# Shaping a helical minibinder against a bacterial UPF0303 protein

The target is SAMN04489732_123140, a bacterial protein of the UPF0303 family. Its site is built from loops and neighbouring helices that mix nonpolar, polar and charged groups.

Target sequence: MTTATELLEQEGRLTFTRFDNETALALGEHLLAAARARSLPVTISVRRNGQRLFHAALPGTSADNDAWIERKSRVVDRYGHSSFLVGTQFREKGSSFEADSRLDPDLYAAHGGVFPVIVAGVGPIGTVGVSGLPQADDHAFVVEQLASFLAG

Starting minibinder, 89 residues: SKMTKEELLEEIVKKFKKGARMGMDPLSAAIDSIEYMLFKRYGKNKEIMKKFEEVLEKFVNKYAKNGNKLSDDDFKEFKKEILKVMEEG

Here is the predicted structure of the unmutated complex.
Amino acid sequence: MTTATELLEQEGRLTFTRFDNETALALGEHLLAAARARSLPVTISVRRNGQRLFHAALPGTSADNDAWIERKSRVVDRYGHSSFLVGTQFREKGSSFEADSRLDPDLYAAHGGVFPVIVAGVGPIGTVGVSGLPQADDHAFVVEQLASFLAG
Amino acid sequence: SKMTKEELLEEIVKKFKKGARMGMDPLSAAIDSIEYMLFKRYGKNKEIMKKFEEVLEKFVNKYAKNGNKLSDDDFKEFKKEILKVMEEG
């Protein structure tokens, strides 16, 4: 079980020096290529400052996946941390996001799949995420693809 | 008021079924709610909570592998496995 400490450490390591529209497009294409190669039933989203810069929906998804990405993205925008980290922080305290956050569950969901786009020296400025897999797998896929994207 | 063990079990199965019928993200949300319900009753016993989490993970993974589906027999087995852990706690 990945701890909140480990999830926070991911955010310190998976950072960008800049994140313009071409970078967002390249990141989205990187995720899409990997998801297609693995036949993953996911919807992919990259956003910066509220602008949708990349969106792709693979077979097996529907408009409901869009709604779940938005709920998870609102958590990231609000807390400045991945949706998996936020949910894990509540769980480690013996609580749940839905029970104790005081936020509307129709608008916010704190389970894995969306990660902050973090620019070094600036902080979080956007989101990258998927919806369609078990939450730990959604999160892991995004983290794996961020790591490979940033390495190359 | 405090639920009986049987009432808690029925609520857990109901939430799990509802989430599974709606999709993977609804199921993930249902799992988080179920874990919280179990934590309130069993949270002082870390080993029992770990066993609950293992059962939940098993069936979410089965759901995903089956193209986001579980059979009626799967739900019956889920109920049996949760009950078994409840009886150990």

The binder's second helix runs across the site, from the target's G132–Q135 segment past W68 and H111 to the G94–S96 loop. Its third helix leans on target P134. Each candidate is made from the incumbent, the best design so far, and compared with it, and all replacements are in the binder. Nothing here is measured in a laboratory: every structure and every effect is a computational prediction.

## The start of helix 2

Candidate 1 is M24P+S28D. Binder M24 lies against target G132, L133 and P134, and binder S28 against target H111. The result is a predicted gain, and both replacements enter the incumbent. P24 keeps the methionine's partners, while D28 adds contact with target P134 and Q135, including a hydrogen bond to the Q135 backbone. Nearby contacts rearrange: binder D32 moves its hydrogen bond from target Q135 to H111, binder Y63 reaches target P134, and binder N68 bonds to the backbone of target G132. Proline may steady the first helical turn, and a carboxylate suits a backbone NH, but their contributions cannot be separated.

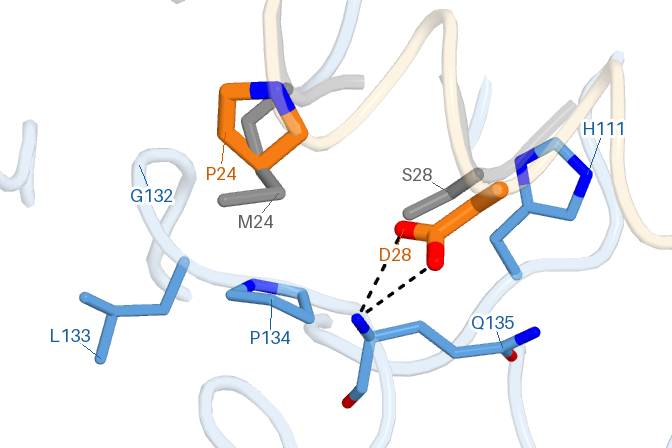
M24P+S28D beside target H111 and G132–Q135, with old side chains gray, new ones orange and target residues blue. Only one of the repeated predictions is pictured each time, with dashes for its possible hydrogen bonds; only those that persist from model to model count as bonds in the text.

Candidate 2 combines D25G+E35G. Binder D25 rests on target W68, forms a salt bridge with K72 and hydrogen-bonds to S131, though it sits near the like-charged D138. Binder E35 only grazes target R91. Predicted binding is essentially unchanged, and the incumbent stays. G25 retains just a faint contact with W68, and G35 has no steady partner. Relief from repulsion by D138 may offset the lost polar bonds.

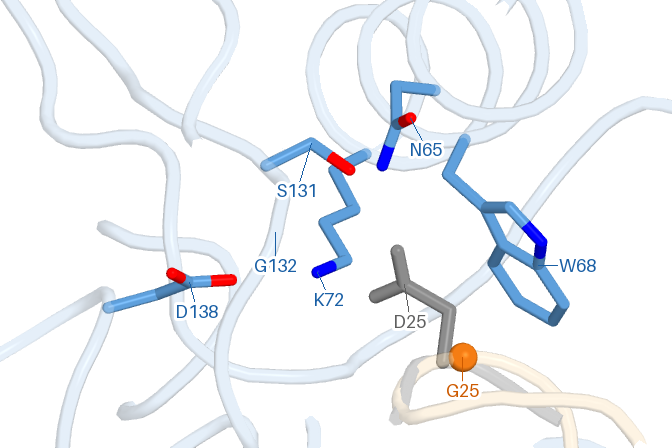
D25G among target W68, K72, S131 and D138.

Candidate 3, D25A+D28Q, alters both the aspartate paired with target K72 and the one bonded to target Q135. It is expected to hurt severely. The binder cannot be placed with confidence, so no new contacts can be read. Glutamine may fit poorly where the shorter, charged D28 sits, although A25 could also be responsible.

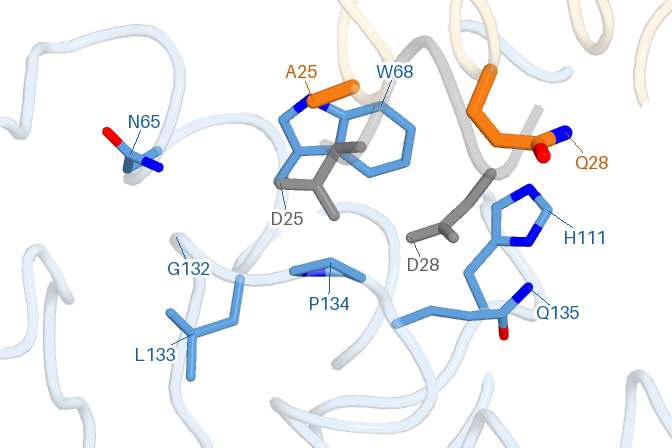
D25A+D28Q with target W68, H111 and G132–Q135.

In candidate 4, A29N+N68I, the outgoing binder A29 brushes target W68 and H111, while binder N68, in a loop, bonds to the backbone of target G132. A large predicted loss follows. N29 gains a hydrogen bond to H111, but I68 loses the backbone bond and binder D28 slips off target P134. A polar amide may be costly to bury beside the target's tryptophan, and the loop replacement may add to the cost.

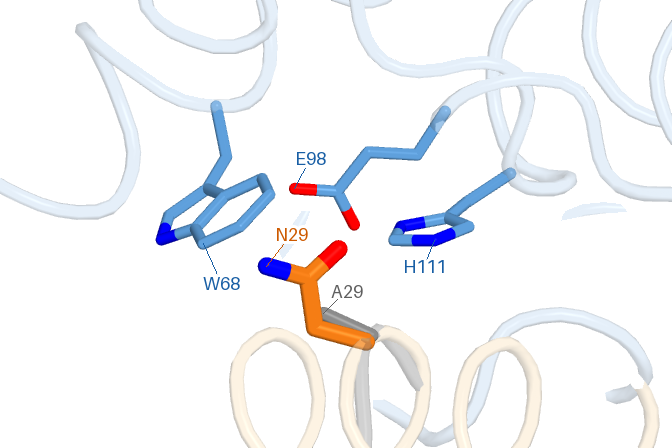
A29N near target W68, E98 and H111.

Candidate 5, D25A+N68R, replaces the binder's links to target K72 and S131 and to the G132 backbone. It is predicted to weaken binding greatly. A25 keeps only target W68, R68 preserves the backbone bond and reaches target P41, and binder D28 again leaves target P134. The missing salt bridge is an incomplete explanation, since the tolerated G25 lacks it too.

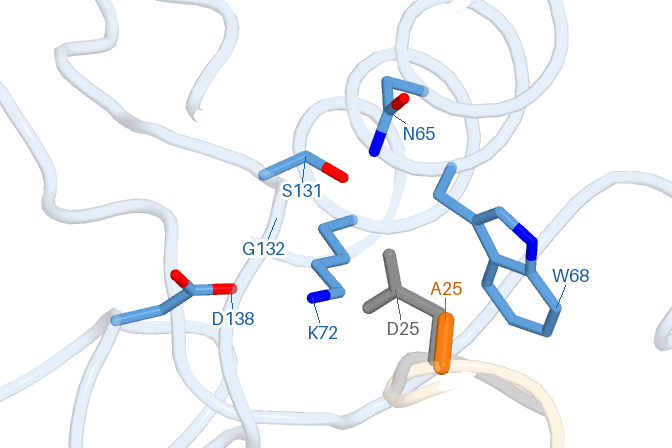
D25A facing target W68, K72, S131 and D138.

Candidate 6 is D25L+E35D, changing the aspartate beside target W68 and K72 and the glutamate that skims target R91. The predicted loss is large, and no reliable binding geometry emerges. Perhaps this polar corner accepts aspartate, or the space glycine leaves for water, more readily than a nonpolar side chain. Every change at position 25 has a companion, however, so this remains an inference.

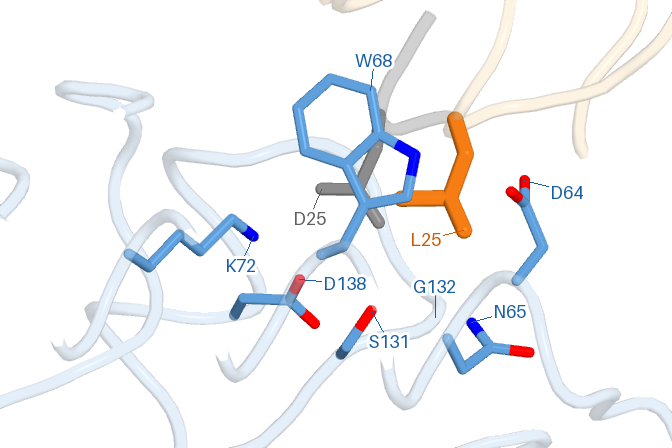
D25L surrounded by target N65, W68, K72, S131 and D138.

## The rim and the aromatic patch

Candidate 7, F39N+N68L, alters opposite edges of the interface, where binder F39 touches target G94 and binder N68 bonds to target G132. The pair is expected to help and is carried forward. N39 still meets G94, while L68 gives up the hydrogen bond for glancing contact with target P41, G132 and P134. That bond appears dispensable, but the contacts do not explain the gain.

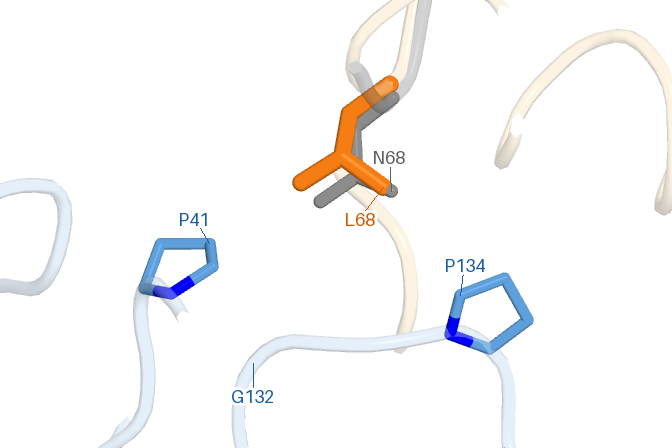
N68L next to target P41, G132 and P134.

Candidate 8 enlarges two alanines through A29L+A64F. Binder A29 scarcely reaches target W68 and H111, and binder A64 sits against target P134. The prediction is neutral, and neither replacement is kept. L29 now engages target W68, E98 and H111, and F64 covers target L133, P134 and D137. The cost of accommodating this bulk may cancel the benefit of extra contact.

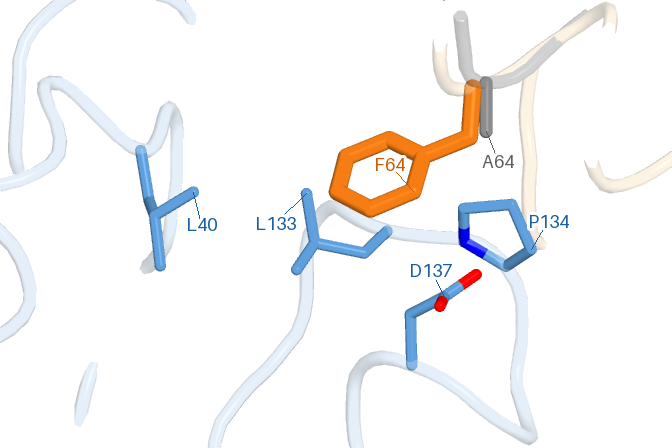
A64F alongside target L133, P134 and D137.

Candidate 9, P24D+V60R, concerns binder P24, which lies along target G132–P134, and binder V60, which also meets P134. Binding is predicted to weaken sharply. The modelled complex is too uncertain to assign contacts. A plausible cause is the burial of charged groups against the largely nonpolar surface of target L133 and P134.

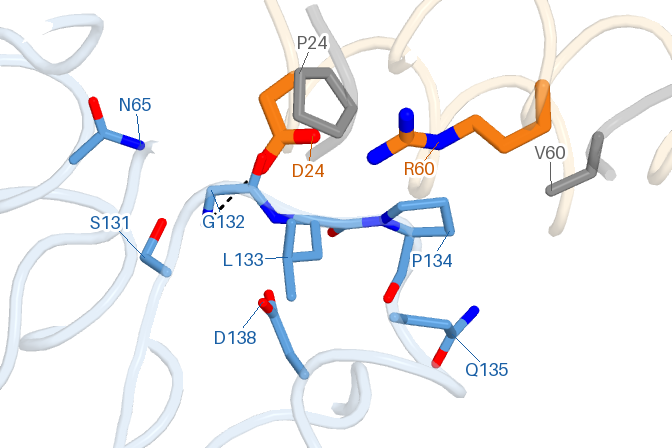
P24D+V60R around target S131–Q135 and D138.

Candidate 10 carries A29V+E35R. Both outgoing residues make only marginal contact, A29 with target W68 and H111 and E35 with target R91. This combination is predicted to strengthen binding and becomes the incumbent. V29 settles against both aromatic rings, and R35 lies against R91 despite their shared positive charge. Valine probably fills a small gap, and arginines can stack on one another, so either replacement may contribute.

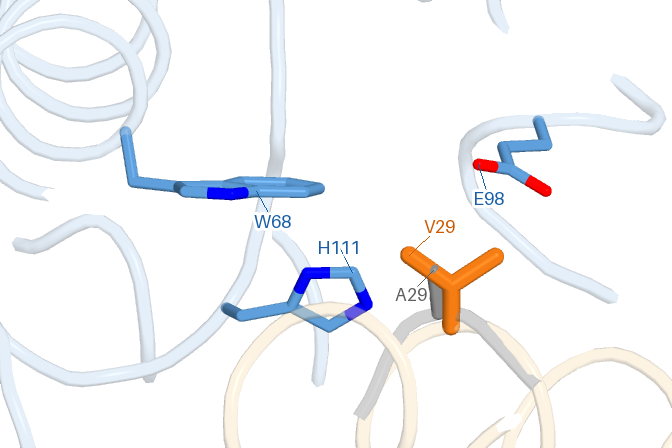
A29V beside target W68, E98 and H111.

## The outer framework and the central contacts

Candidate 11, K2N+I82M, changes binder residues near the amino terminus and in helix 4, neither in steady contact with the target. Predicted binding holds level, and the incumbent remains. The new side chains also lack target partners, which probably explains the indifference.

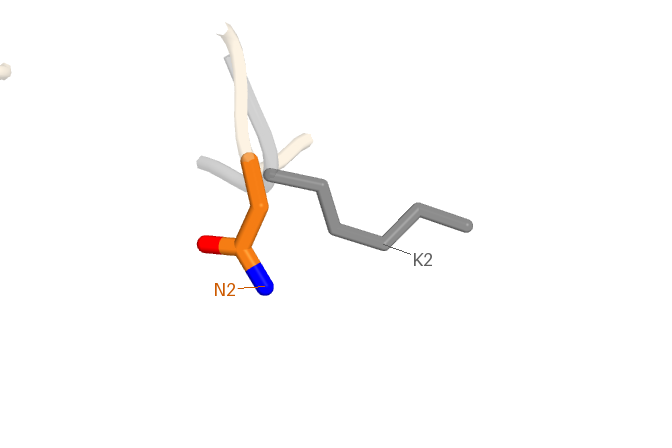
K2N, with no target residue near enough to draw.

Candidate 12, P24M+V29A, restores two starting residues in place of the proline on target G132–P134 and the valine on target W68 and H111. It brings a large predicted loss. M24 misses G132, and A29 hardly meets the rings. Binder Y63 also leaves target P134, and binder D32 switches its hydrogen bond from target H111 back to Q135. Together, proline and valine seem to help seat the surrounding interface.

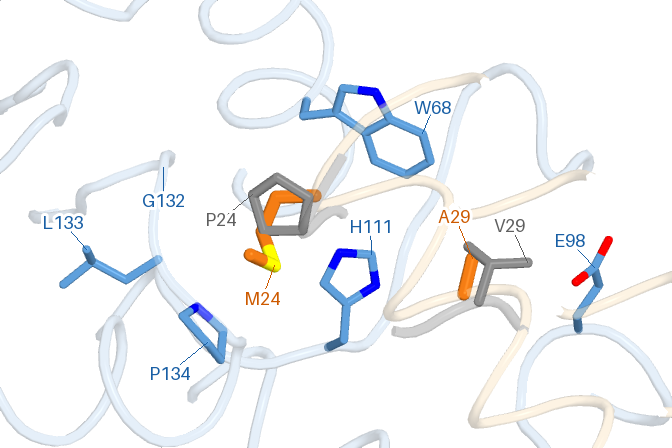
P24M+V29A with target W68, H111 and G132–P134.

Candidate 13 makes F59G+E87D, in binder helices 3 and 4, where neither original residue holds a target contact. No appreciable change is predicted, and the pair is set aside. The new residues likewise stay clear of the target. Glycine can destabilize a helix, so a neutral result at the interface is no assurance about folding.

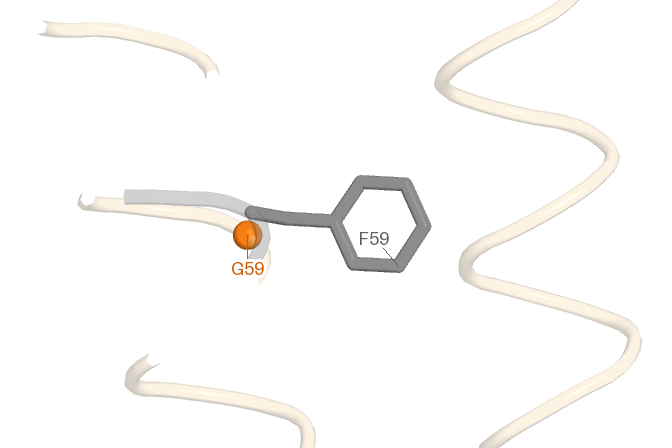
F59G, with no target residue within drawing range.

Candidate 14 is S71T+E81D, at binder loop and helix 4 positions without steady target partners. The expected effect is negligible, leaving the incumbent in place. Both replacements preserve their chemistry and gain no contact, which is the likely reason.

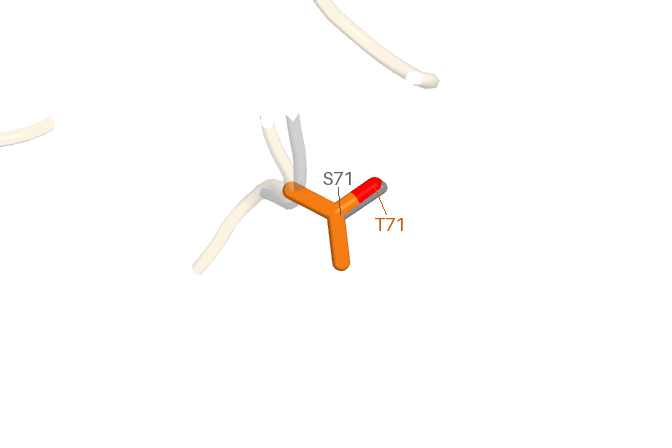
S71T, with no target residue close enough to appear.

In candidate 15, E53M+I82M, binder E53 touches target M1, whereas binder I82 has no regular partner. Predicted binding is about the same, and the candidate is not adopted. Neither methionine holds a target contact, while binder N39 gains a hydrogen bond to the backbone of target G94. The contact with the target's terminus may matter little, or the new bond may compensate.

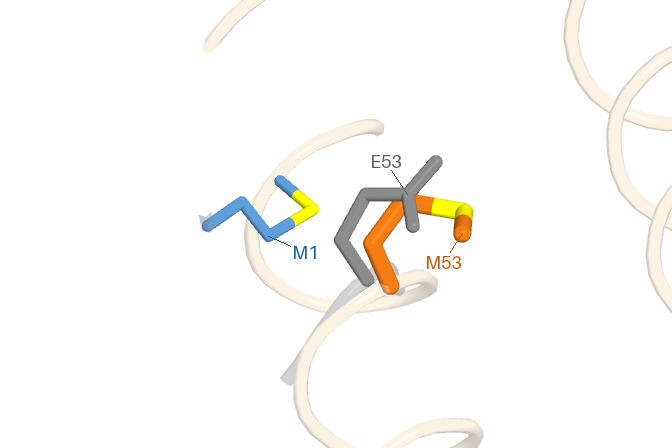
E53M near target M1.

Candidate 16 is D28N+V60M. Binder D28 fits against target H111, P134 and Q135 and bonds to the Q135 backbone, while binder V60 flanks P134. The pair is expected to hurt substantially. N28 keeps the hydrogen bond but loses P134, which binder M60 retains and binder L68 now engages. Binder P26 also parts from target W68. A neutral amide may anchor less well than a carboxylate, or the longer methionine may displace the binder.

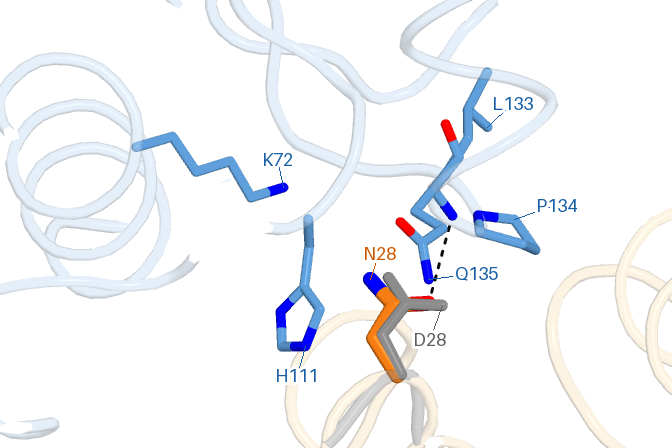
D28N among target K72, H111, L133, P134 and Q135.

## The interface as a whole

The best design is candidate 10, which carries M24P+S28D+A29V+E35R+F39N+N68L. Its modelled interface is confident, and it represents a large predicted gain over the start.

Final sequence: SKMTKEELLEEIVKKFKKGARMGPDPLDVAIDSIRYMLNKRYGKNKEIMKKFEEVLEKFVNKYAKNGLKLSDDDFKEFKKEILKVMEEG

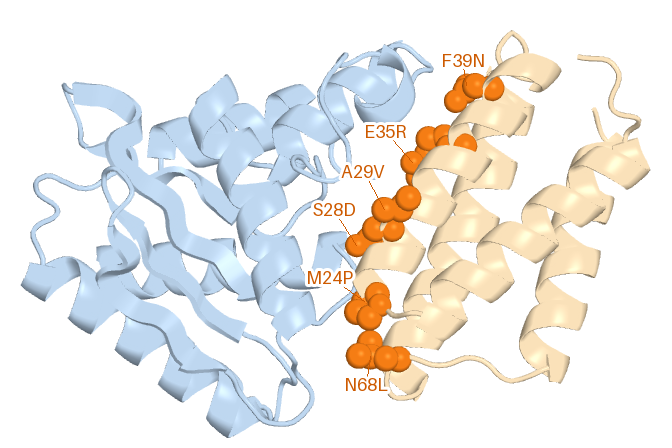
The final complex, with the target pale blue, the binder pale orange and side chains that differ from the start as orange spheres.

The predictions favor a binder whose second helix carries compact, closely fitted side chains: proline at 24 against target G132–P134, aspartate at 28 on the backbone of target Q135, and valine at 29 against target W68 and H111. Binder P26 and D32 support this core, while binder V60, Y63 and A64 surround target P134 with nonpolar surface. Aspartate at binder position 25 pairs with target K72, although glycine appears tolerable. Toward the rim, binder R35, N39 and L68 belong to favored combinations, but their individual roles are unclear.

The predictions disfavor combinations that put charge at binder positions 24 and 60, an amide at 28 or 29, or alanine or leucine at 25. Extra bulk from leucine at 29 with phenylalanine at 64 brings no predicted benefit, nor do changes away from the site. Because the replacements come in pairs, these preferences are firmer for the combinations than for any single residue.